Student: The target is the MmcQ/YjbR family DNA-binding protein from Pikeienuella: MTRGELDAICAALPGAHNVIQWGGASVWKVGGEKGKVFAIHSDWGGEGVVLKPTEMTREIWRDAPGVGLAPYLGRAGWIRIEAGAMAPDDLRALIEASHAINAAKLTKAKRREIGL

The starting antibody Fv, numbered sequentially along each chain: VH: QVQLVQSGAEVKKPGSSVKVSCKASGGSDSFLSVSWVRQAPGQGLEWMGWIATIIDYTNYAQKFQGRVIITADESSNTAYMELNSLKSEDTAVYYCAKGDERSDKDADPFGDFIFGIWGQGTMVTVSS VL: DIVLTQTPLSLPVSLGDQASISCRSSQSLVDSKGNNLLHWYLQKPGQSPKLLIYKASNRASGVPDRFSGSGSGTDFTLKISRVEAEDLGVYFCSQDLVDSPLTFGAGTKLELK

Predicted starting complex, target first:
Amino acid sequence: MTRGELDAICAALPGAHNVIQWGGASVWKVGGEKGKVFAIHSDWGGEGVVLKPTEMTREIWRDAPGVGLAPYLGRAGWIRIEAGAMAPDDLRALIEASHAINAAKLTKAKRREIGL
Amino acid sequence: QVQLVQSGAEVKKPGSSVKVSCKASGGSDSFLSVSWVRQAPGQGLEWMGWIATIIDYTNYAQKFQGRVIITADESSNTAYMELNSLKSEDTAVYYCAKGDERSDKDADPFGDFIFGIWGQGTMVTVSS
Amino acid sequence: DIVLTQTPLSLPVSLGDQASISCRSSQSLVDSKGNNLLHWYLQKPGQSPKLLIYKASNRASGVPDRFSGSGSGTDFTLKISRVEAEDLGVYFCSQDLVDSPLTFGAGTKLELK
């Protein structure tokens, strides 16, 4: 899955907002510019995506090649998935799950504004 | 170049609380990750915890869990460390620290725990 | 927690000597990318710690080339080829392996004989 395909998936999710930061990383937030990050796609040290899985999903993928704890964010339970390490449908499901986990951190009012 | 400037020295009584500030200046996105490290007189370095502001996450060393609160105010680019129920053994210099945001061949874009940038330290003295 | 054991705790030297400081970890410090997540700091009296070496062997900006780091896995060494007066102080190793709390060694005091 390319960066463009990843960005298209993220952009389609309710309340999605994109910003480019940190040397070209594509940062996706739910709830606007001051919302919650749910996916980060970058090519620093190779193409990959950082997202928040459920604990069960993290355990399922724990030992998978090209999947590991995210630098710094791994202590918060975030993982990094190298490009090509995961089937596109599985990756889409993880992005959608990360969006849902982080959208749950928004206020009730903000969730209503974005149709959740 | 990013700089971390901390609040001034404090003298506290046992049982009270202290809140130390750490203001970052000179960089964009400089508060992805800020750690607090303390050093009792004549002793080594002890990591207390950190905040990853971009994901609103804090994590504390077990020794300080329940007594320490680390927060940040992104609008003022300032991190805070509050330590409650102070005892005489909490007498120490308290540092904030972060990864260097200048180009580093191996730098992780989300910040790191390779502390290239330190605050000047804040002496907190707890005496009865 | 990962324990870092530094030896010696005190290292008396004469100026111009070579110095060698060891840091041993209770478990491997290799991350998923193959990096050794072991770092070295120098703290001079009355100052904040200063980063010297990161990821076992990389000199931080502005650090003289008389400082070198080596080792992998659990055993790491910091060497100073010719000690100068400005090198005196306490040296700490640290590790930041993501699955464990960040920890420091107890320090090695480099001091004149």

Tutor: All structures and binding changes here are computed predictions, not observations.

Student: Does heavy-chain A52G/Y57F/G111S give better affinity than the starting baseline?

Tutor: No, predicted affinity is poorer. Heavy-chain Y57, in CDR-H2, packs against target R75 and A76 and hydrogen-bonds to the R75 backbone, while A52 and G111 only graze the target. Phenylalanine lacks tyrosine's hydroxyl, but the variant has no reliable pose, so the cause is uncertain.

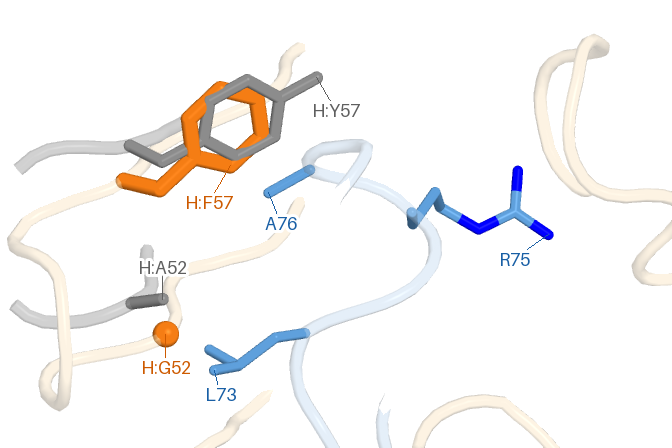
Heavy-chain Y57F/A52G near target L73, R75 and A76, with old side chains gray, new ones orange and target residues blue. Here and below, any dashes link polar atoms that lie close in one sampled model; a bond that most other predictions lack is treated as absent in the text.

Student: Say whether heavy-chain D112E with light-chain D96G/D99E raises binding.

Tutor: It doesn't; predicted binding is about flat, so the baseline stays. Heavy-chain D112, in CDR-H3, hydrogen-bonds to target Y72, which the longer glutamate only brushes. Both light-chain positions have little contact before or after. Heavy-chain D56 also loses its salt bridge to target K36, and the contacts don't explain why these losses are tolerated.

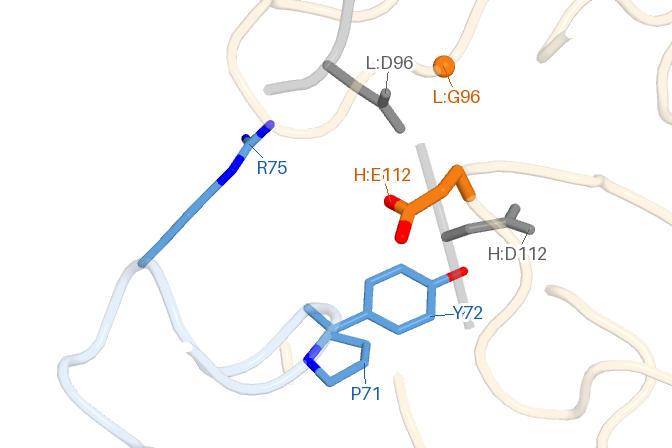
Heavy-chain D112E and light-chain D96G near target P71, Y72 and R75.

Student: Where does heavy-chain I55P stand against the baseline?

Tutor: Far behind in predicted binding. This CDR-H2 isoleucine rests against target L73 and W78, a hydrophobic pair. Proline reaches less far and constrains the backbone, which may disrupt that fit, though no dependable pose emerges to show it.

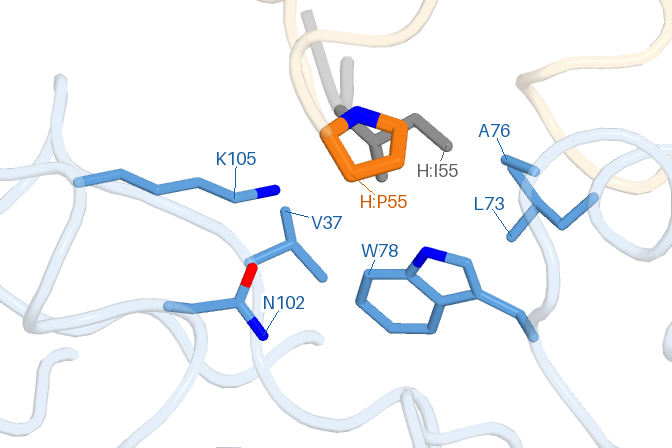
Heavy-chain I55P near target V37, L73 and W78.

Student: Would heavy-chain Y57I/F113M with light-chain L102F hurt the grip?

Tutor: Yes, it is predicted to weaken binding. It removes aromatic rings that contact target R75 from heavy-chain positions 57 and 113, and enlarges a light-chain residue that grazes it. Rings pack well against arginine's flat end, but the new pose is too uncertain to blame any one edit.

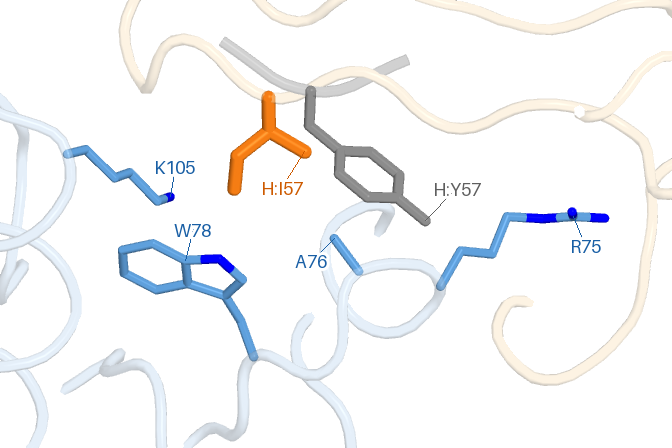
Heavy-chain Y57I near target R75, A76 and W78.

Student: Does heavy-chain F110G improve affinity?

Tutor: Yes, predicted affinity is better, and this becomes the baseline. The CDR-H3 phenylalanine packs against target W22, I40 and W44, whereas glycine makes no lasting contact. The pose shifts: heavy-chain L32 gains target Y72, P109 gains target L69, and D112 bonds to the Y72 backbone, although heavy-chain D108 and D56 lose contacts. The bulky ring may have been blocking a better overall fit.

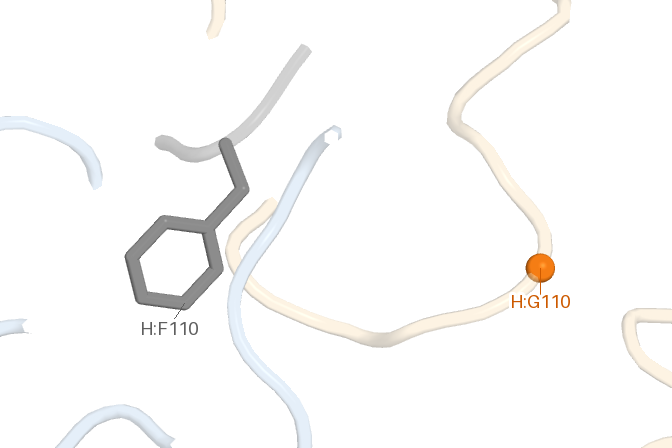
Heavy-chain F110G, with the old binder laid onto the new pose and no target residue close enough to draw.

Student: Say whether heavy-chain I54Y/A107P raises binding.

Tutor: It doesn't; predicted binding falls. In CDR-H2, tyrosine keeps isoleucine's contact with target W22 but trades L73 for V37. In CDR-H3, proline exchanges packing against target R80 for a backbone hydrogen bond to G45. The pose moves and heavy-chain P109 leaves target L69. Either edit could be responsible.

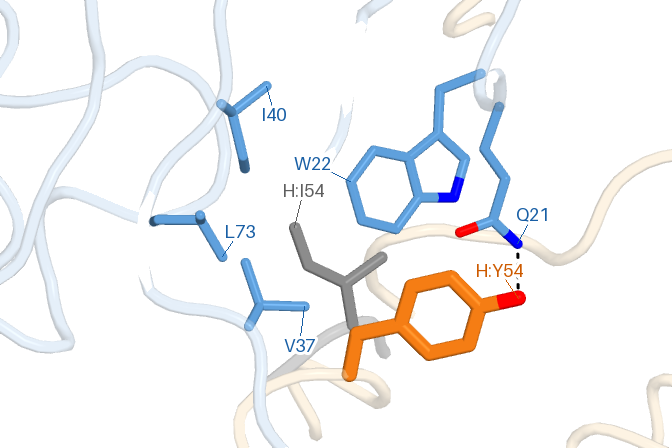
Heavy-chain I54Y near target W22, V37 and L73.

Student: Where does heavy-chain S33Q/I55L with light-chain S32H stand?

Tutor: Ahead in predicted binding, so all three carry forward. The longer glutamine in CDR-H1 packs against target Y72, which serine only skims. Leucine keeps the hydrophobic contacts with target L73 and W78, and the CDR-L1 histidine reaches target R62. Heavy-chain D112 also gains bonds to the backbone of target L73 and G74. No edit can be credited alone.

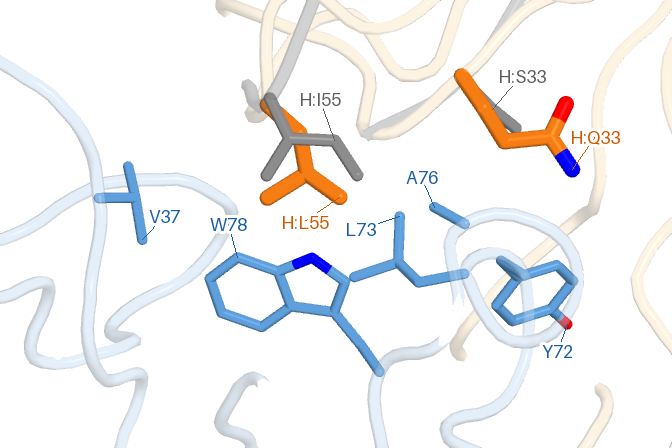
Heavy-chain I55L/S33Q near target Y72, L73 and W78.

Student: Would heavy-chain Y57M hurt the grip?

Tutor: Yes, modelled binding weakens. Both residues pack against target A76, but light-chain V98 loses target G74. The rigid tyrosine may support this patch better than flexible methionine.

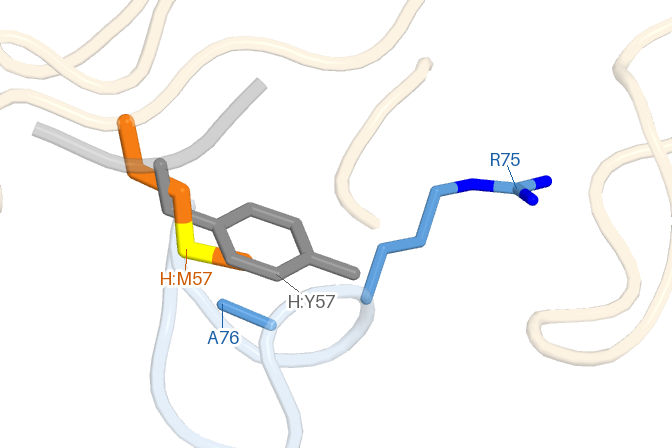
Heavy-chain Y57M beside target R75 and A76.

Student: Does heavy-chain I54L/Y57H improve affinity?

Tutor: No, predicted affinity is poorer. Leucine keeps target W22 but exchanges I40 and L73 for V37, while histidine still touches A76. Heavy-chain P109 loses target P71. Isoleucine's branching may suit this hydrophobic surface better, but the edits aren't separated.

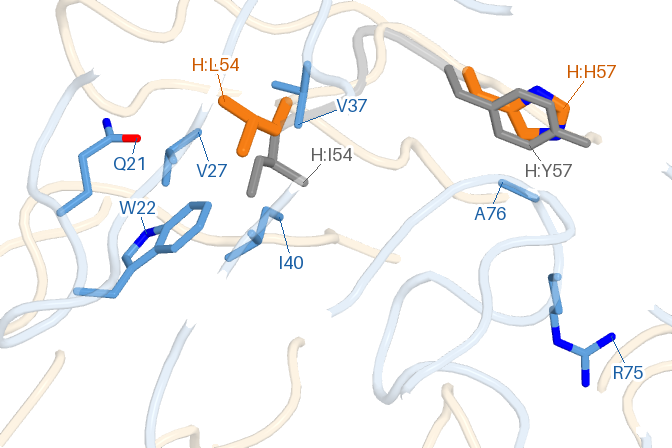
Heavy-chain I54L/Y57H near target W22, V37, I40 and A76.

Student: Say whether heavy-chain F31D raises binding.

Tutor: It doesn't; predicted binding drops sharply. This CDR-H1 phenylalanine only grazes target W22, and aspartate makes no stable contact. Yet the pose shifts, parting heavy-chain I54 from target L73, and heavy-chain E101 and D104 from target Y72. Perhaps a charge here unsettles the loop.

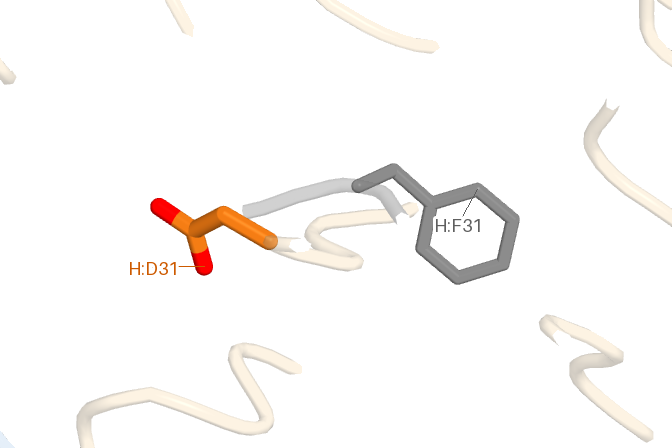
Heavy-chain F31D, with the old binder laid onto the new pose and no target residue within drawing range.

Student: Where does heavy-chain F31I stand?

Tutor: Ahead in predicted binding, making it the baseline. Isoleucine has no persistent target contact either, but heavy-chain S30 gains a bond to target Q21, L32 packs against target L73, and Y57 bonds to the target's R75 backbone. Light-chain H32 leaves target R62. A smaller side chain that stays hydrophobic may position the loop better.

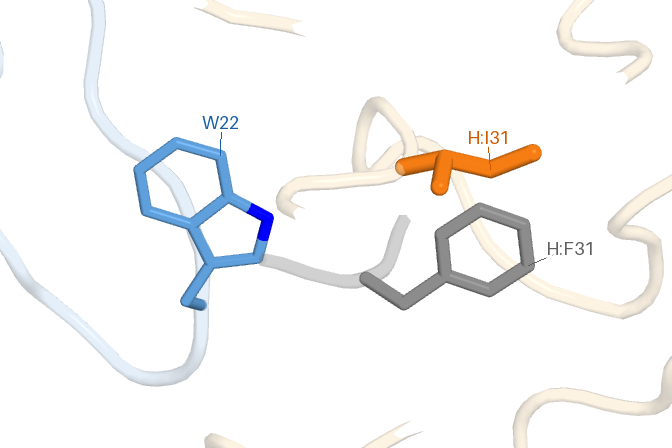
Heavy-chain F31I near target W22.

Student: Would heavy-chain D104P/G110E hurt the grip?

Tutor: No, it is predicted to improve it, and both CDR-H3 edits carry forward. Proline gives up aspartate's hydrogen bond to target Y72, but packs against W44 and Y72 and forms a backbone bond with G45. Glutamate, like glycine, makes no lasting contact. The pose shifts, bringing heavy-chain I31 and T53 onto target W22 as D29 leaves it. Proline's ring plausibly suits those aromatics, though its contribution isn't isolated.

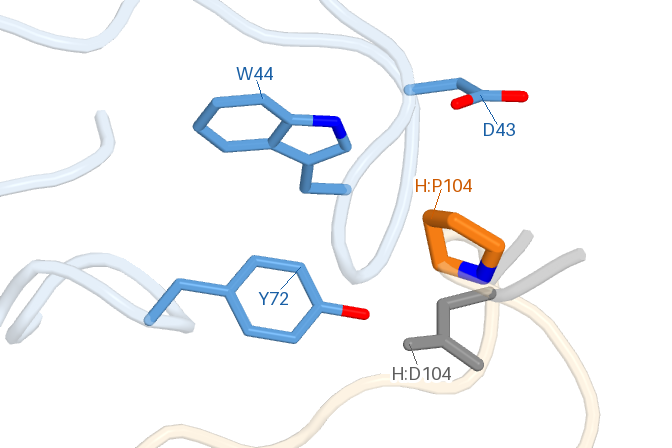
Heavy-chain D104P near target D43, W44 and Y72.

Student: Does heavy-chain I31D/E101F with light-chain V98L improve affinity?

Tutor: No, predicted affinity is far poorer. Aspartate replaces packing against target W22 with a hydrogen bond, and phenylalanine loses glutamate's hydrogen bond to target Y72. The CDR-L3 leucine adds packing against target L69 and R75, evidently without compensating. The result fits the earlier cost of aspartate at heavy-chain 31, but the other edits may contribute.

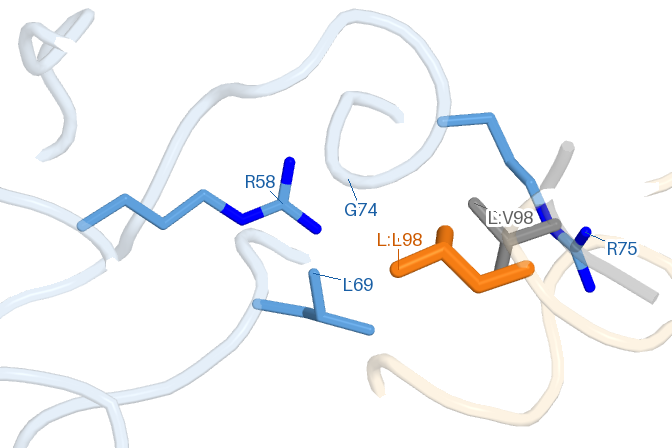
Light-chain V98L near target L69, G74 and R75.

Student: Say whether heavy-chain Y57R/F113N raises binding.

Tutor: It doesn't; predicted binding is lower. Arginine still touches target A76, but asparagine largely loses phenylalanine's packing against R75. Light-chain D96 gains a salt bridge to target R75, while heavy-chain I31 leaves target W22. Losing the rings may outweigh the new charge pair.

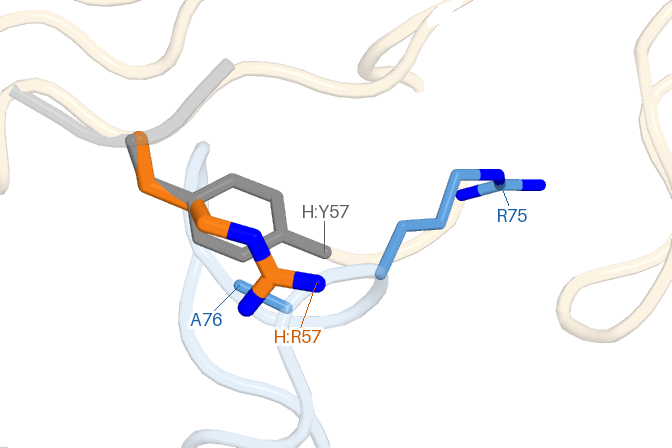
Heavy-chain Y57R beside target R75 and A76.

Student: Which design is best overall?

Tutor: The one with heavy-chain F31I/S33Q/I55L/D104P/G110E and light-chain S32H. It has a confident modelled interface and is predicted to bind far better than the start: VH: QVQLVQSGAEVKKPGSSVKVSCKASGGSDSILQVSWVRQAPGQGLEWMGWIATILDYTNYAQKFQGRVIITADESSNTAYMELNSLKSEDTAVYYCAKGDERSPKDADPEGDFIFGIWGQGTMVTVSS VL: DIVLTQTPLSLPVSLGDQASISCRSSQSLVDHKGNNLLHWYLQKPGQSPKLLIYKASNRASGVPDRFSGSGSGTDFTLKISRVEAEDLGVYFCSQDLVDSPLTFGAGTKLELK

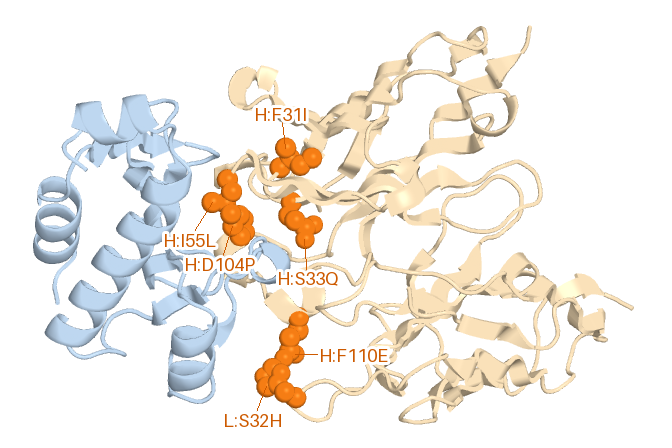
The final complex, with the target pale blue, the binder pale orange and side chains that differ from the start as orange spheres.

Student: What does this target want from a binder?

Tutor: The predictions favor hydrophobic packing around its exposed aromatics. Heavy-chain I31, L32 and I54 cover target W22, while isoleucine or leucine at heavy-chain 55 meets target L73 and W78. Heavy-chain P104 lies against target W44 and Y72, and heavy-chain Q33, E101 and D112 surround Y72, the two acids supplying hydrogen bonds.

Around target R75 and A76, they favor keeping heavy-chain Y57 and F113, with the backbone of light-chain CDR-L3 bonding to R75. Every variant replacing Y57 is predicted to bind worse, although only methionine appears alone.

In the heavy chain, they argue against aspartate at 31, proline at 55 and phenylalanine at 110, where giving up direct contact appears to let the rest of the binder fit better.